# Reading a nanobody interface on Gp323

A lone tryptophan stands out at this site on Gp323, our target, where strands rich in aromatic and aliphatic side chains are bordered by more polar loops. What should a nanobody offer such a surface?

The target sequence: MKQIDECLDRFFSGMPPLKHKWQARWHKDYSHIMILFHYQHVVLVYDTNEKKIQYEWWEVPTDKRGLDAAKEYLKRNNL

The starting nanobody: QVQLQESGGGLVQPGGSLRLSCAASGTSSLFLDSGWYRQAPGKERELVASIDIFGGTNYAESVEGRFTISRDNVKNTLYLQMNSLKPEDTAMYYCRDDIFDSWGQGTQVTVSS

The predicted pose of the binder on its target:
Amino acid sequence: MKQIDECLDRFFSGMPPLKHKWQARWHKDYSHIMILFHYQHVVLVYDTNEKKIQYEWWEVPTDKRGLDAAKEYLKRNNL
Amino acid sequence: QVQLQESGGGLVQPGGSLRLSCAASGTSSLFLDSGWYRQAPGKERELVASIDIFGGTNYAESVEGRFTISRDNVKNTLYLQMNSLKPEDTAMYYCRDDIFDSWGQGTQVTVSS
Repeated sequence: MKQIDECLDRFFSGMPPLKHKWQARWHKDYSHIMILFHYQHVVLVYDTNEKKIQYEWWEVPTDKRGLDAAKEYLKRNNL
Repeated sequence: QVQLQESGGGLVQPGGSLRLSCAASGTSSLFLDSGWYRQAPGKERELVASIDIFGGTNYAESVEGRFTISRDNVKNTLYLQMNSLKPEDTAMYYCRDDIFDSWGQGTQVTVSS
């Protein structure tokens, strides 16, 4: 999913996020915790140190599609 | 928008117990990083209890051992169990989700004989 790849490429490169429905940010207190949003929904909370999913969620197919793309991105990039 | 609503406040005698609930709507508020705050008349709002994304809890010294924060990820609900209540616990109690920076409307707790 190209929107997820672009979102996460910019995020991990420290580039400014695009104005998009998919957003990623670091947790304000835990600098190794990534939070992935779809609109106002937290879809993934990921520990980049432990390489562990702390939380995942989806309700509609577009949430699931983005969640799966994010997991594949992390795996593909050995993150 | 994520919306939070507290419930479970009321009038109770010293030494009594109450359980506060905070319900989230907007379907993705997780209480993964959240807390309870209180504000008495003429005082600043203060943190009472917090729970982080790892389940770690923190309590104000004045309530430690008496209050317990917990969450239910299935119901998207945050709880505060308040035991051994004292008149100085009288305040408006607010829940907050730190990921969304969202506050509830508050629920009044009054401890009086």

Every structure and binding effect here is computed, and none is measured. Numbering runs sequentially along each chain, without an antibody scheme. Substitutions are always in the binder, whose binding loops are CDR1, CDR2 and CDR3, and each mutant is compared with the reference, the best design so far.

## 1. Positions 34, 53, 57 and 98

We change S to A at position 34, I to L at 53, T to I at 57 and D to E at 98. In CDR2, I53 rests against target H27, Y30 and I33; in CDR3, D98 grazes target K28. The others make no steady contact. Is this mutant a poorer binder?

No, it is predicted to be equivalent, so the reference stays. L53 meets target I33 and V45, and E98 forms a salt bridge with target K28. Water may screen that charge pair, limiting its value.

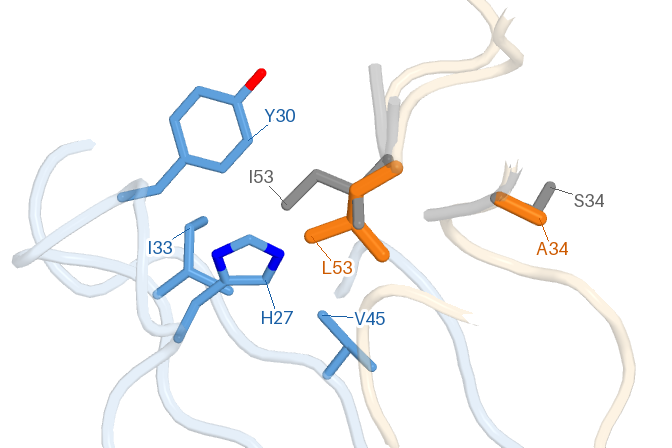
I to L at 53 and S to A at 34, with old side chains gray, new ones orange, and target H27, Y30, I33 and V45 blue. These views use one predicted model apiece and draw its polar contacts as dashes; a bond that most other predictions lack is treated as absent in the text.

## 2. Positions 98 and 100

Binder F100 lies against target F37, Q40 and V42, while D98 brushes target K28. Does changing D to E at position 98 and F to L at 100 leave affinity intact?

Yes, predicted affinity is intact, and we keep the reference. Both new residues only skim those same neighbors, suggesting that the ring is dispensable here.

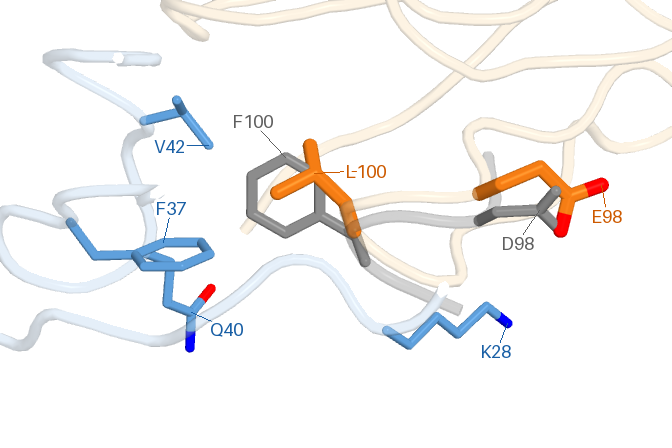
F to L at 100 and D to E at 98, with target K28, F37, Q40 and V42.

## 3. Positions 30, 98 and 100

Repeat D to E at position 98 and F to L at 100, adding L to P at 30, where the CDR1 leucine leans on target Y55. Does this strengthen, weaken or preserve binding?

Preserves it, by this estimate, and nothing carries forward. P30 contacts target V42 and Y55, and E98 pairs with target K28. Losses may offset this: L100 sits loosely, and binder S28 gives up its hydrogen bond to target H41.

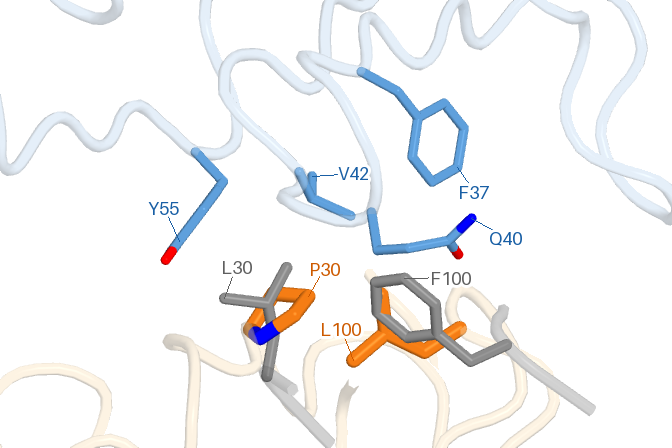
F to L at 100 and L to P at 30, with target F37, Q40, V42 and Y55.

## 4. Positions 53 and 58

Take I to L at position 53, beside target H27, Y30 and I33, and N to K at 58, which has no steady partner. Is this an upgrade?

No, more of a predicted sidegrade, leaving the reference unchanged. L53 retains target H27 and Y30, and K58 finds no partner. Leucine's similar size and greasiness probably make it a fair substitute.

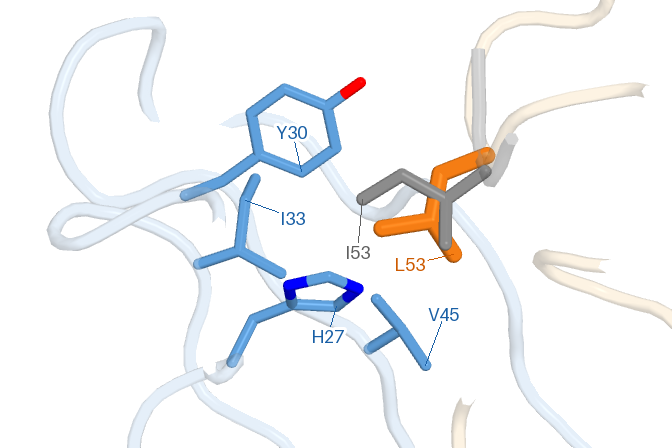
I to L at 53, with target H27, Y30, I33 and V45.

## 5. Positions 28, 32 and 99

Binder S28 hydrogen-bonds to target H41, and L32 contacts target Y55. Binder I99 lies on target I35 and F37, with a backbone hydrogen bond to R25. Does changing S to D at position 28, L to F at 32 and I to L at 99 help or hurt?

Hurts, the prediction says. No reliable bound arrangement emerges, so contacts cannot tell us which substitution is responsible.

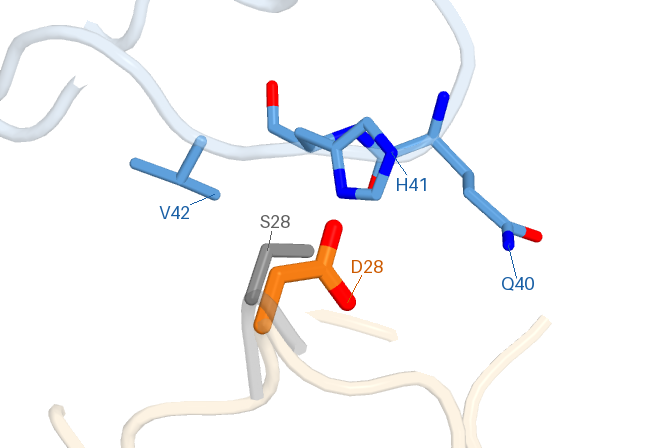
S to D at 28, with target Q40, H41 and V42.

## 6. Positions 52 and 53

Binder D52 hydrogen-bonds to target Y30, which its neighbor I53 also touches. Is a mutant with D to M at position 52 and I to A at 53 a poorer binder?

Yes, it is predicted to be poorer. Its placement is uncertain, but methionine cannot reproduce a carboxylate's hydrogen bonding and alanine offers less surface, so either could contribute.

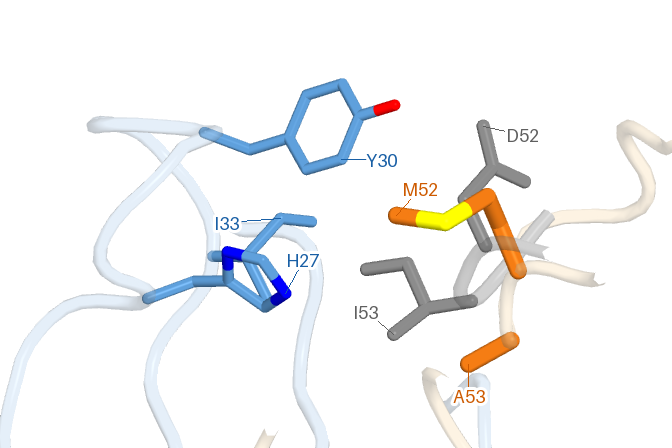
I to A at 53 and D to M at 52, with target H27, Y30 and I33.

## 7. Positions 26, 30 and 98

Consider G to Y at position 26, L to K at 30 and D to L at 98. The old residues respectively graze target H41, rest on Y55 and brush K28. Does affinity stay intact?

No, computed affinity drops, and the complex has no dependable geometry. One possibility is that charged lysine poorly replaces leucine beside the target's tyrosine.

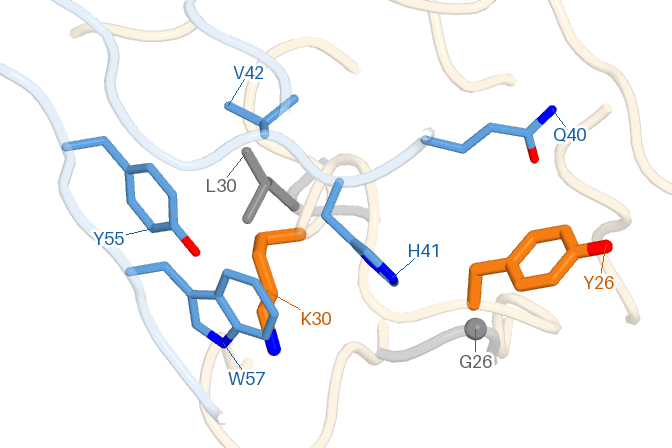
L to K at 30 and G to Y at 26, with target H41, V42, Y55 and W57.

## 8. Positions 26, 27, 30 and 52

Now try G to D at position 26, T to I at 27, L to K at 30 and D to E at 52. The first two originals skim target H41, while L30 meets target Y55 and D52 bonds to target Y30. What is your estimate: stronger, weaker or preserved binding?

Weaker, by this calculation. Lysine at 30 is again a suspect, but without a trustworthy structure we cannot separate it from its companions.

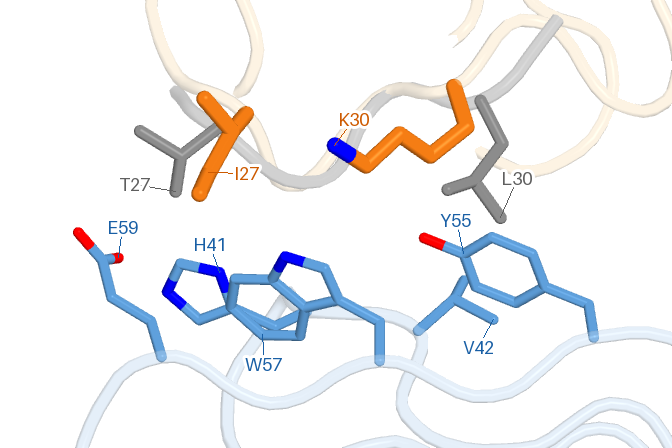
T to I at 27 and L to K at 30, with target H41, Y55, W57 and E59.

## 9. Positions 54 and 98

Binder F54 nestles against target Y30, I33 and Q54, whereas D98 hardly reaches target K28. Is F to S at position 54, with D to Q at 98, an upgrade?

No, a large predicted downgrade. The binding mode is unresolved, though a small polar serine plausibly leaves bare the hydrophobic patch that the ring covers.

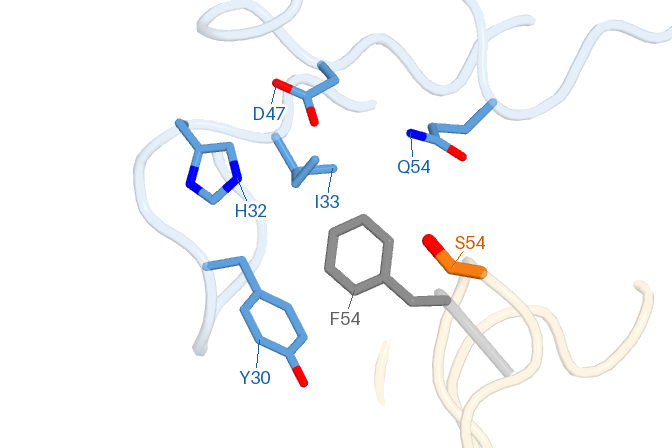
F to S at 54, with target Y30, I33 and Q54.

## 10. Positions 34, 53, 98 and 100

Return to D to E at position 98 and F to L at 100, by target K28 and F37 respectively. Add S to A at the noncontacting position 34 and I to F at 53, against target H27, Y30 and I33. Does this help or hurt?

Hurts, in the model. E98 pairs with target K28 and L100 retains target F37, but F53 lies on target V45 and Q54, and binder F54 loses its contact with that glutamine. Since the other substitutions are tolerated earlier, crowding by the new ring seems likely.

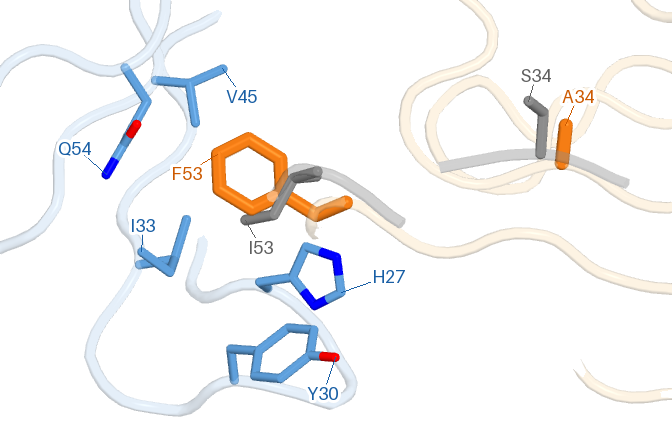
I to F at 53 and S to A at 34, with target Y30, I33, V45 and Q54.

## 11. Positions 26 and 99

Binder G26 lightly touches target H41, and I99 covers target I35 and F37. Do G to T at position 26 and I to E at 99 make a poorer binder?

Yes, a poorer one by prediction, with no settled placement. Pressing a carboxylate against those nonpolar residues would cost it its surrounding water, a plausible explanation.

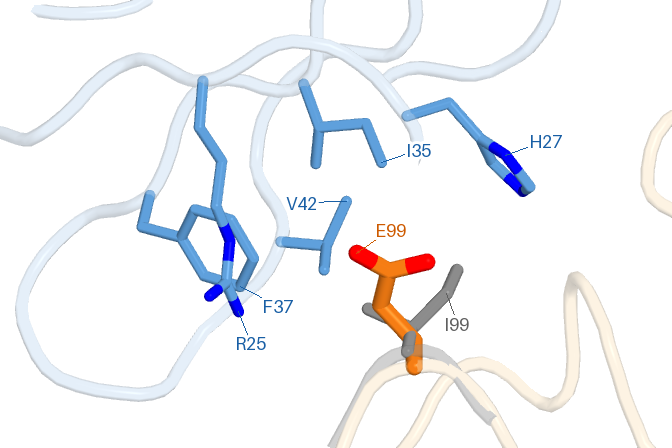
I to E at 99, with target R25, I35 and F37.

## 12. Positions 53, 57 and 100

Combine I to F at position 53, T to I at 57 and F to L at 100. I53 adjoins target Y30, F100 adjoins target F37, and T57 has no steady partner. Is affinity left intact?

No, predicted affinity drops sharply. Bulk at 53 is again suspect, but with no credible complex, the size of the fall goes unexplained.

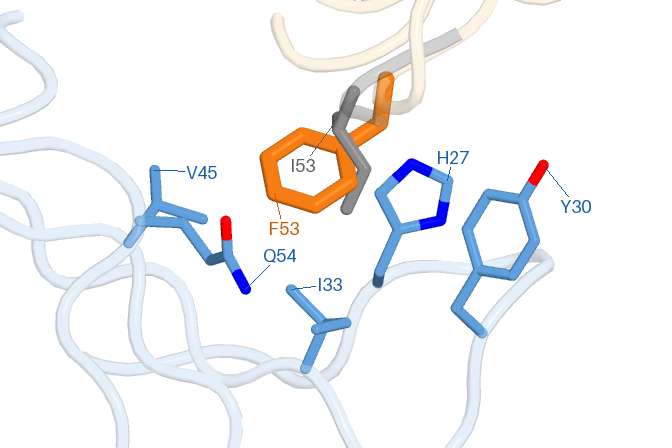
I to F at 53, with target H27, Y30, I33, V45 and Q54.

## 13. Positions 26, 30, 54 and 99

Here we change G to Q at position 26, L to V at 30, F to Q at 54 and I to E at 99. The originals sit by target H41, Y55, Y30 and F37, respectively. Would you expect this to strengthen, weaken or preserve binding?

Weakens it greatly, by this estimate. New contacts cannot be assigned, but making both 54 and 99 polar probably undermines the hydrophobic grip of CDR2 and CDR3 together.

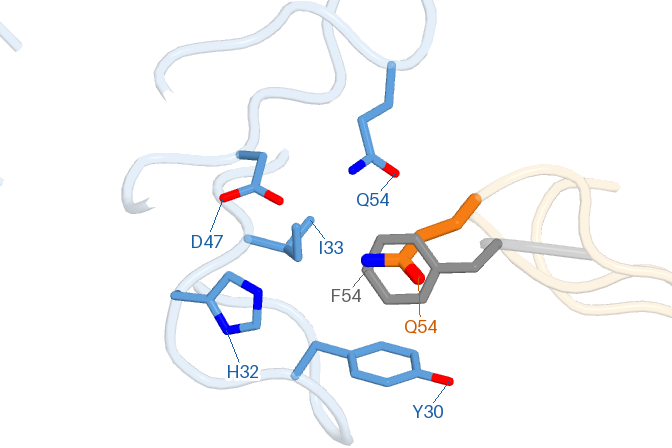
F to Q at 54, with target Y30, H32, I33 and Q54.

## 14. Positions 29, 56 and 98

Binder S29 and G56 make no lasting contact, and D98 grazes target K28. Is S to Q at position 29, with G to K at 56 and D to E at 98, an upgrade?

Yes, a predicted upgrade, and all three enter the new reference. Q29 lies against target H41, V42, Y55 and W57, the tryptophan, and hydrogen-bonds to the V42 backbone. Binder S28 switches its hydrogen bond from target H41 to W57. K56 merely brushes target Y30 and E98 has no steady partner, so glutamine's longer reach is the likeliest explanation, though it is never tested alone.

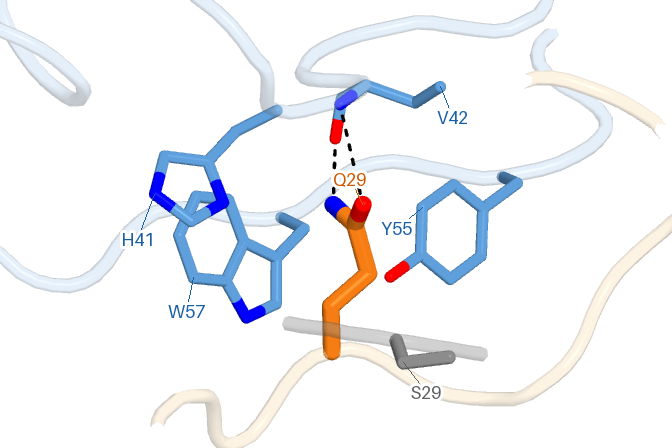
S to Q at 29, with the old binder laid onto the new pose beside target H41, V42, Y55 and W57.

## 15. Positions 30, 54 and 100

Binder L30 meets target Y55, F54 covers target Y30, I33 and Q54, and F100 spans target F37, Q40, H41 and V42. Does changing L to K at position 30, F to D at 54 and F to V at 100 help or hurt?

Hurts, as computed. All three replacements make only glancing contact. Binder E98 gains a salt bridge to target K28, which apparently cannot repay the lost hydrophobic packing.

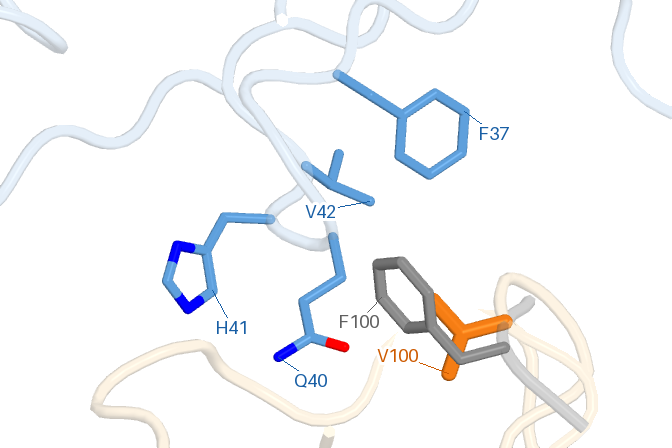
F to V at 100, with target F37, Q40, H41 and V42.

## 16. Positions 53 and 100

In this reference, I53 only skims target H27, I33 and V45, while F100 presses on target F37, Q40, H41 and V42. Is the mutant with I to L at position 53 and F to L at 100 a poorer binder?

No, it is predicted to be better and becomes the reference. L53 settles against target H27, while L100 retains target F37. A snugger fit at 53 may contribute, but the contacts do not clearly explain the gain.

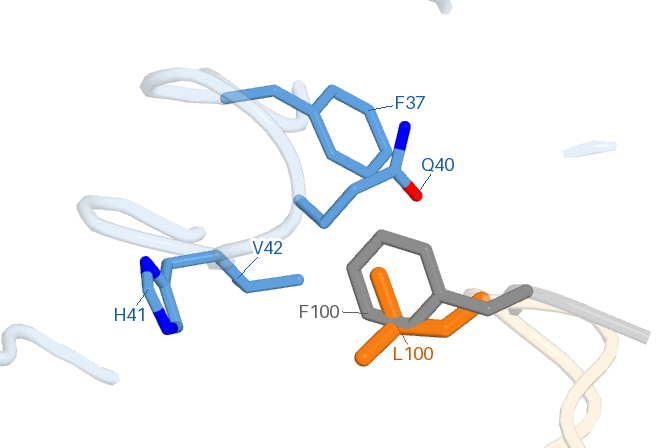
F to L at 100, with target F37, Q40, H41 and V42.

## 17. Positions 29, 30 and 98

Binder Q29 engages target H41, V42 and W57, L30 has packing and a backbone hydrogen bond with target Y55, and E98 is unpartnered. Does affinity survive Q to P at position 29, L to R at 30 and E to D at 98?

No, modelled affinity drops. P29 retains only target W57, R30 grazes target Q40 and H41, and D98 brushes target K28. Binder S28 also loses its bond to target W57. Proline cannot donate hydrogen bonds and arginine leaves the tyrosine, so both may loosen CDR1.

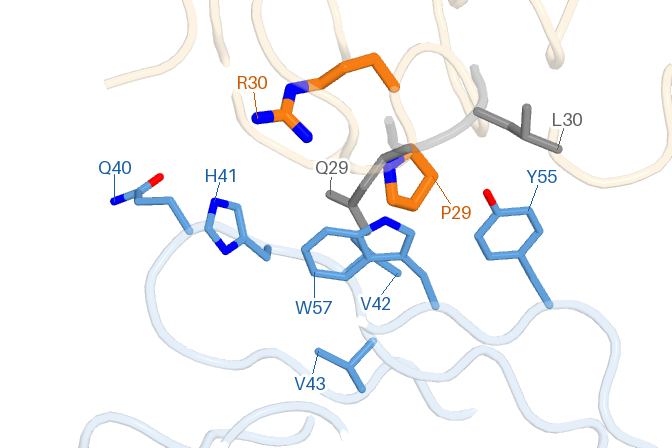
Q to P at 29 and L to R at 30, with target H41, V42, Y55 and W57.

## 18. Positions 30, 31, 57 and 100

Take L to P at position 30, F to R at 31, T to I at 57 and L to F at 100. L30 rests on target Y55 and L100 on target F37; the others lack steady contacts. What is your estimate: stronger, weaker or preserved binding?

Stronger, by this prediction, and all four are kept. F100 again spans target F37, Q40, H41 and V42. P30 scarcely meets target Y55, but binder Q29 now hydrogen-bonds to that tyrosine, S28 trades target W57 for E59, and L32 gains target V42. R31 and I57 find no steady partners. Proline may shape CDR1 favorably while the ring restores packing, but their shares cannot be separated.

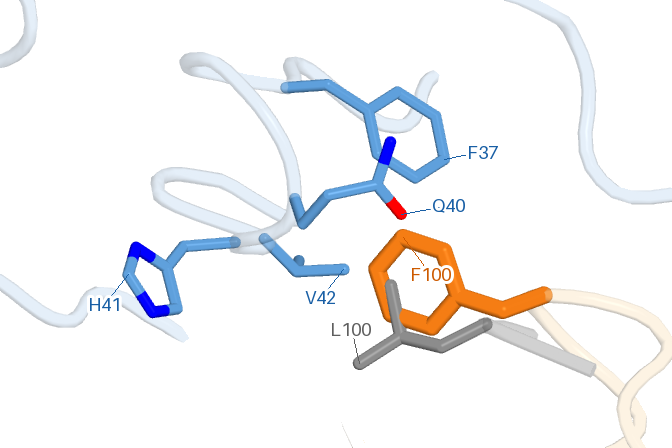
L to F at 100, with target F37, Q40, H41 and V42.

## What does Gp323 ask of a binder?

Mutant 18 is the best overall, predicted to bind far better than the start. It carries Q29, P30, R31, L53, K56, I57 and E98, with the original F100 restored.

Its sequence: QVQLQESGGGLVQPGGSLRLSCAASGTSQPRLDSGWYRQAPGKERELVASIDLFGKINYAESVEGRFTISRDNVKNTLYLQMNSLKPEDTAMYYCRDEIFDSWGQGTQVTVSS

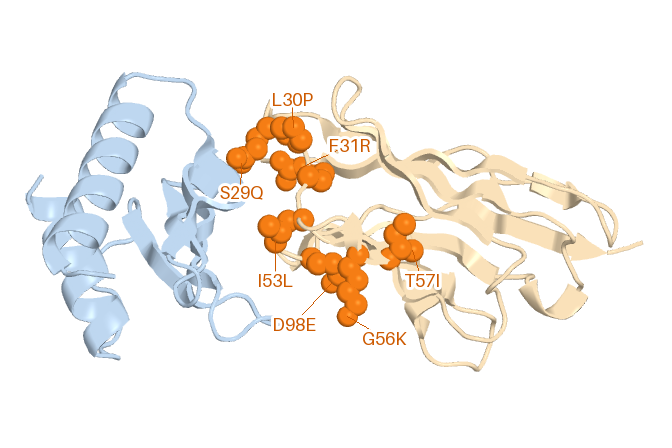
The whole final complex, with the target pale blue, the binder pale orange and side chains that differ from the start as orange spheres.

Because the substitutions come in groups, each preference is an inference. In CDR1, the predictions favor glutamine at 29, long and polar enough to lie against target W57 and bond to the V42 backbone. Binder S28 and D33 add hydrogen bonds, L32 adds packing, and position 30 accepts leucine or proline.

In CDR2, they favor aspartate at 52 and an aromatic ring at 54, both on target Y30, with a medium aliphatic residue between them. In CDR3, they favor hydrophobic residues against target F37: isoleucine at 99, and phenylalanine or leucine at 100. The salt bridge from binder E98 to target K28 appears optional.

The predictions argue against polar residues at 54, negative charge at 99, positive charge at 30, proline at 29, and either alanine or phenylalanine at 53.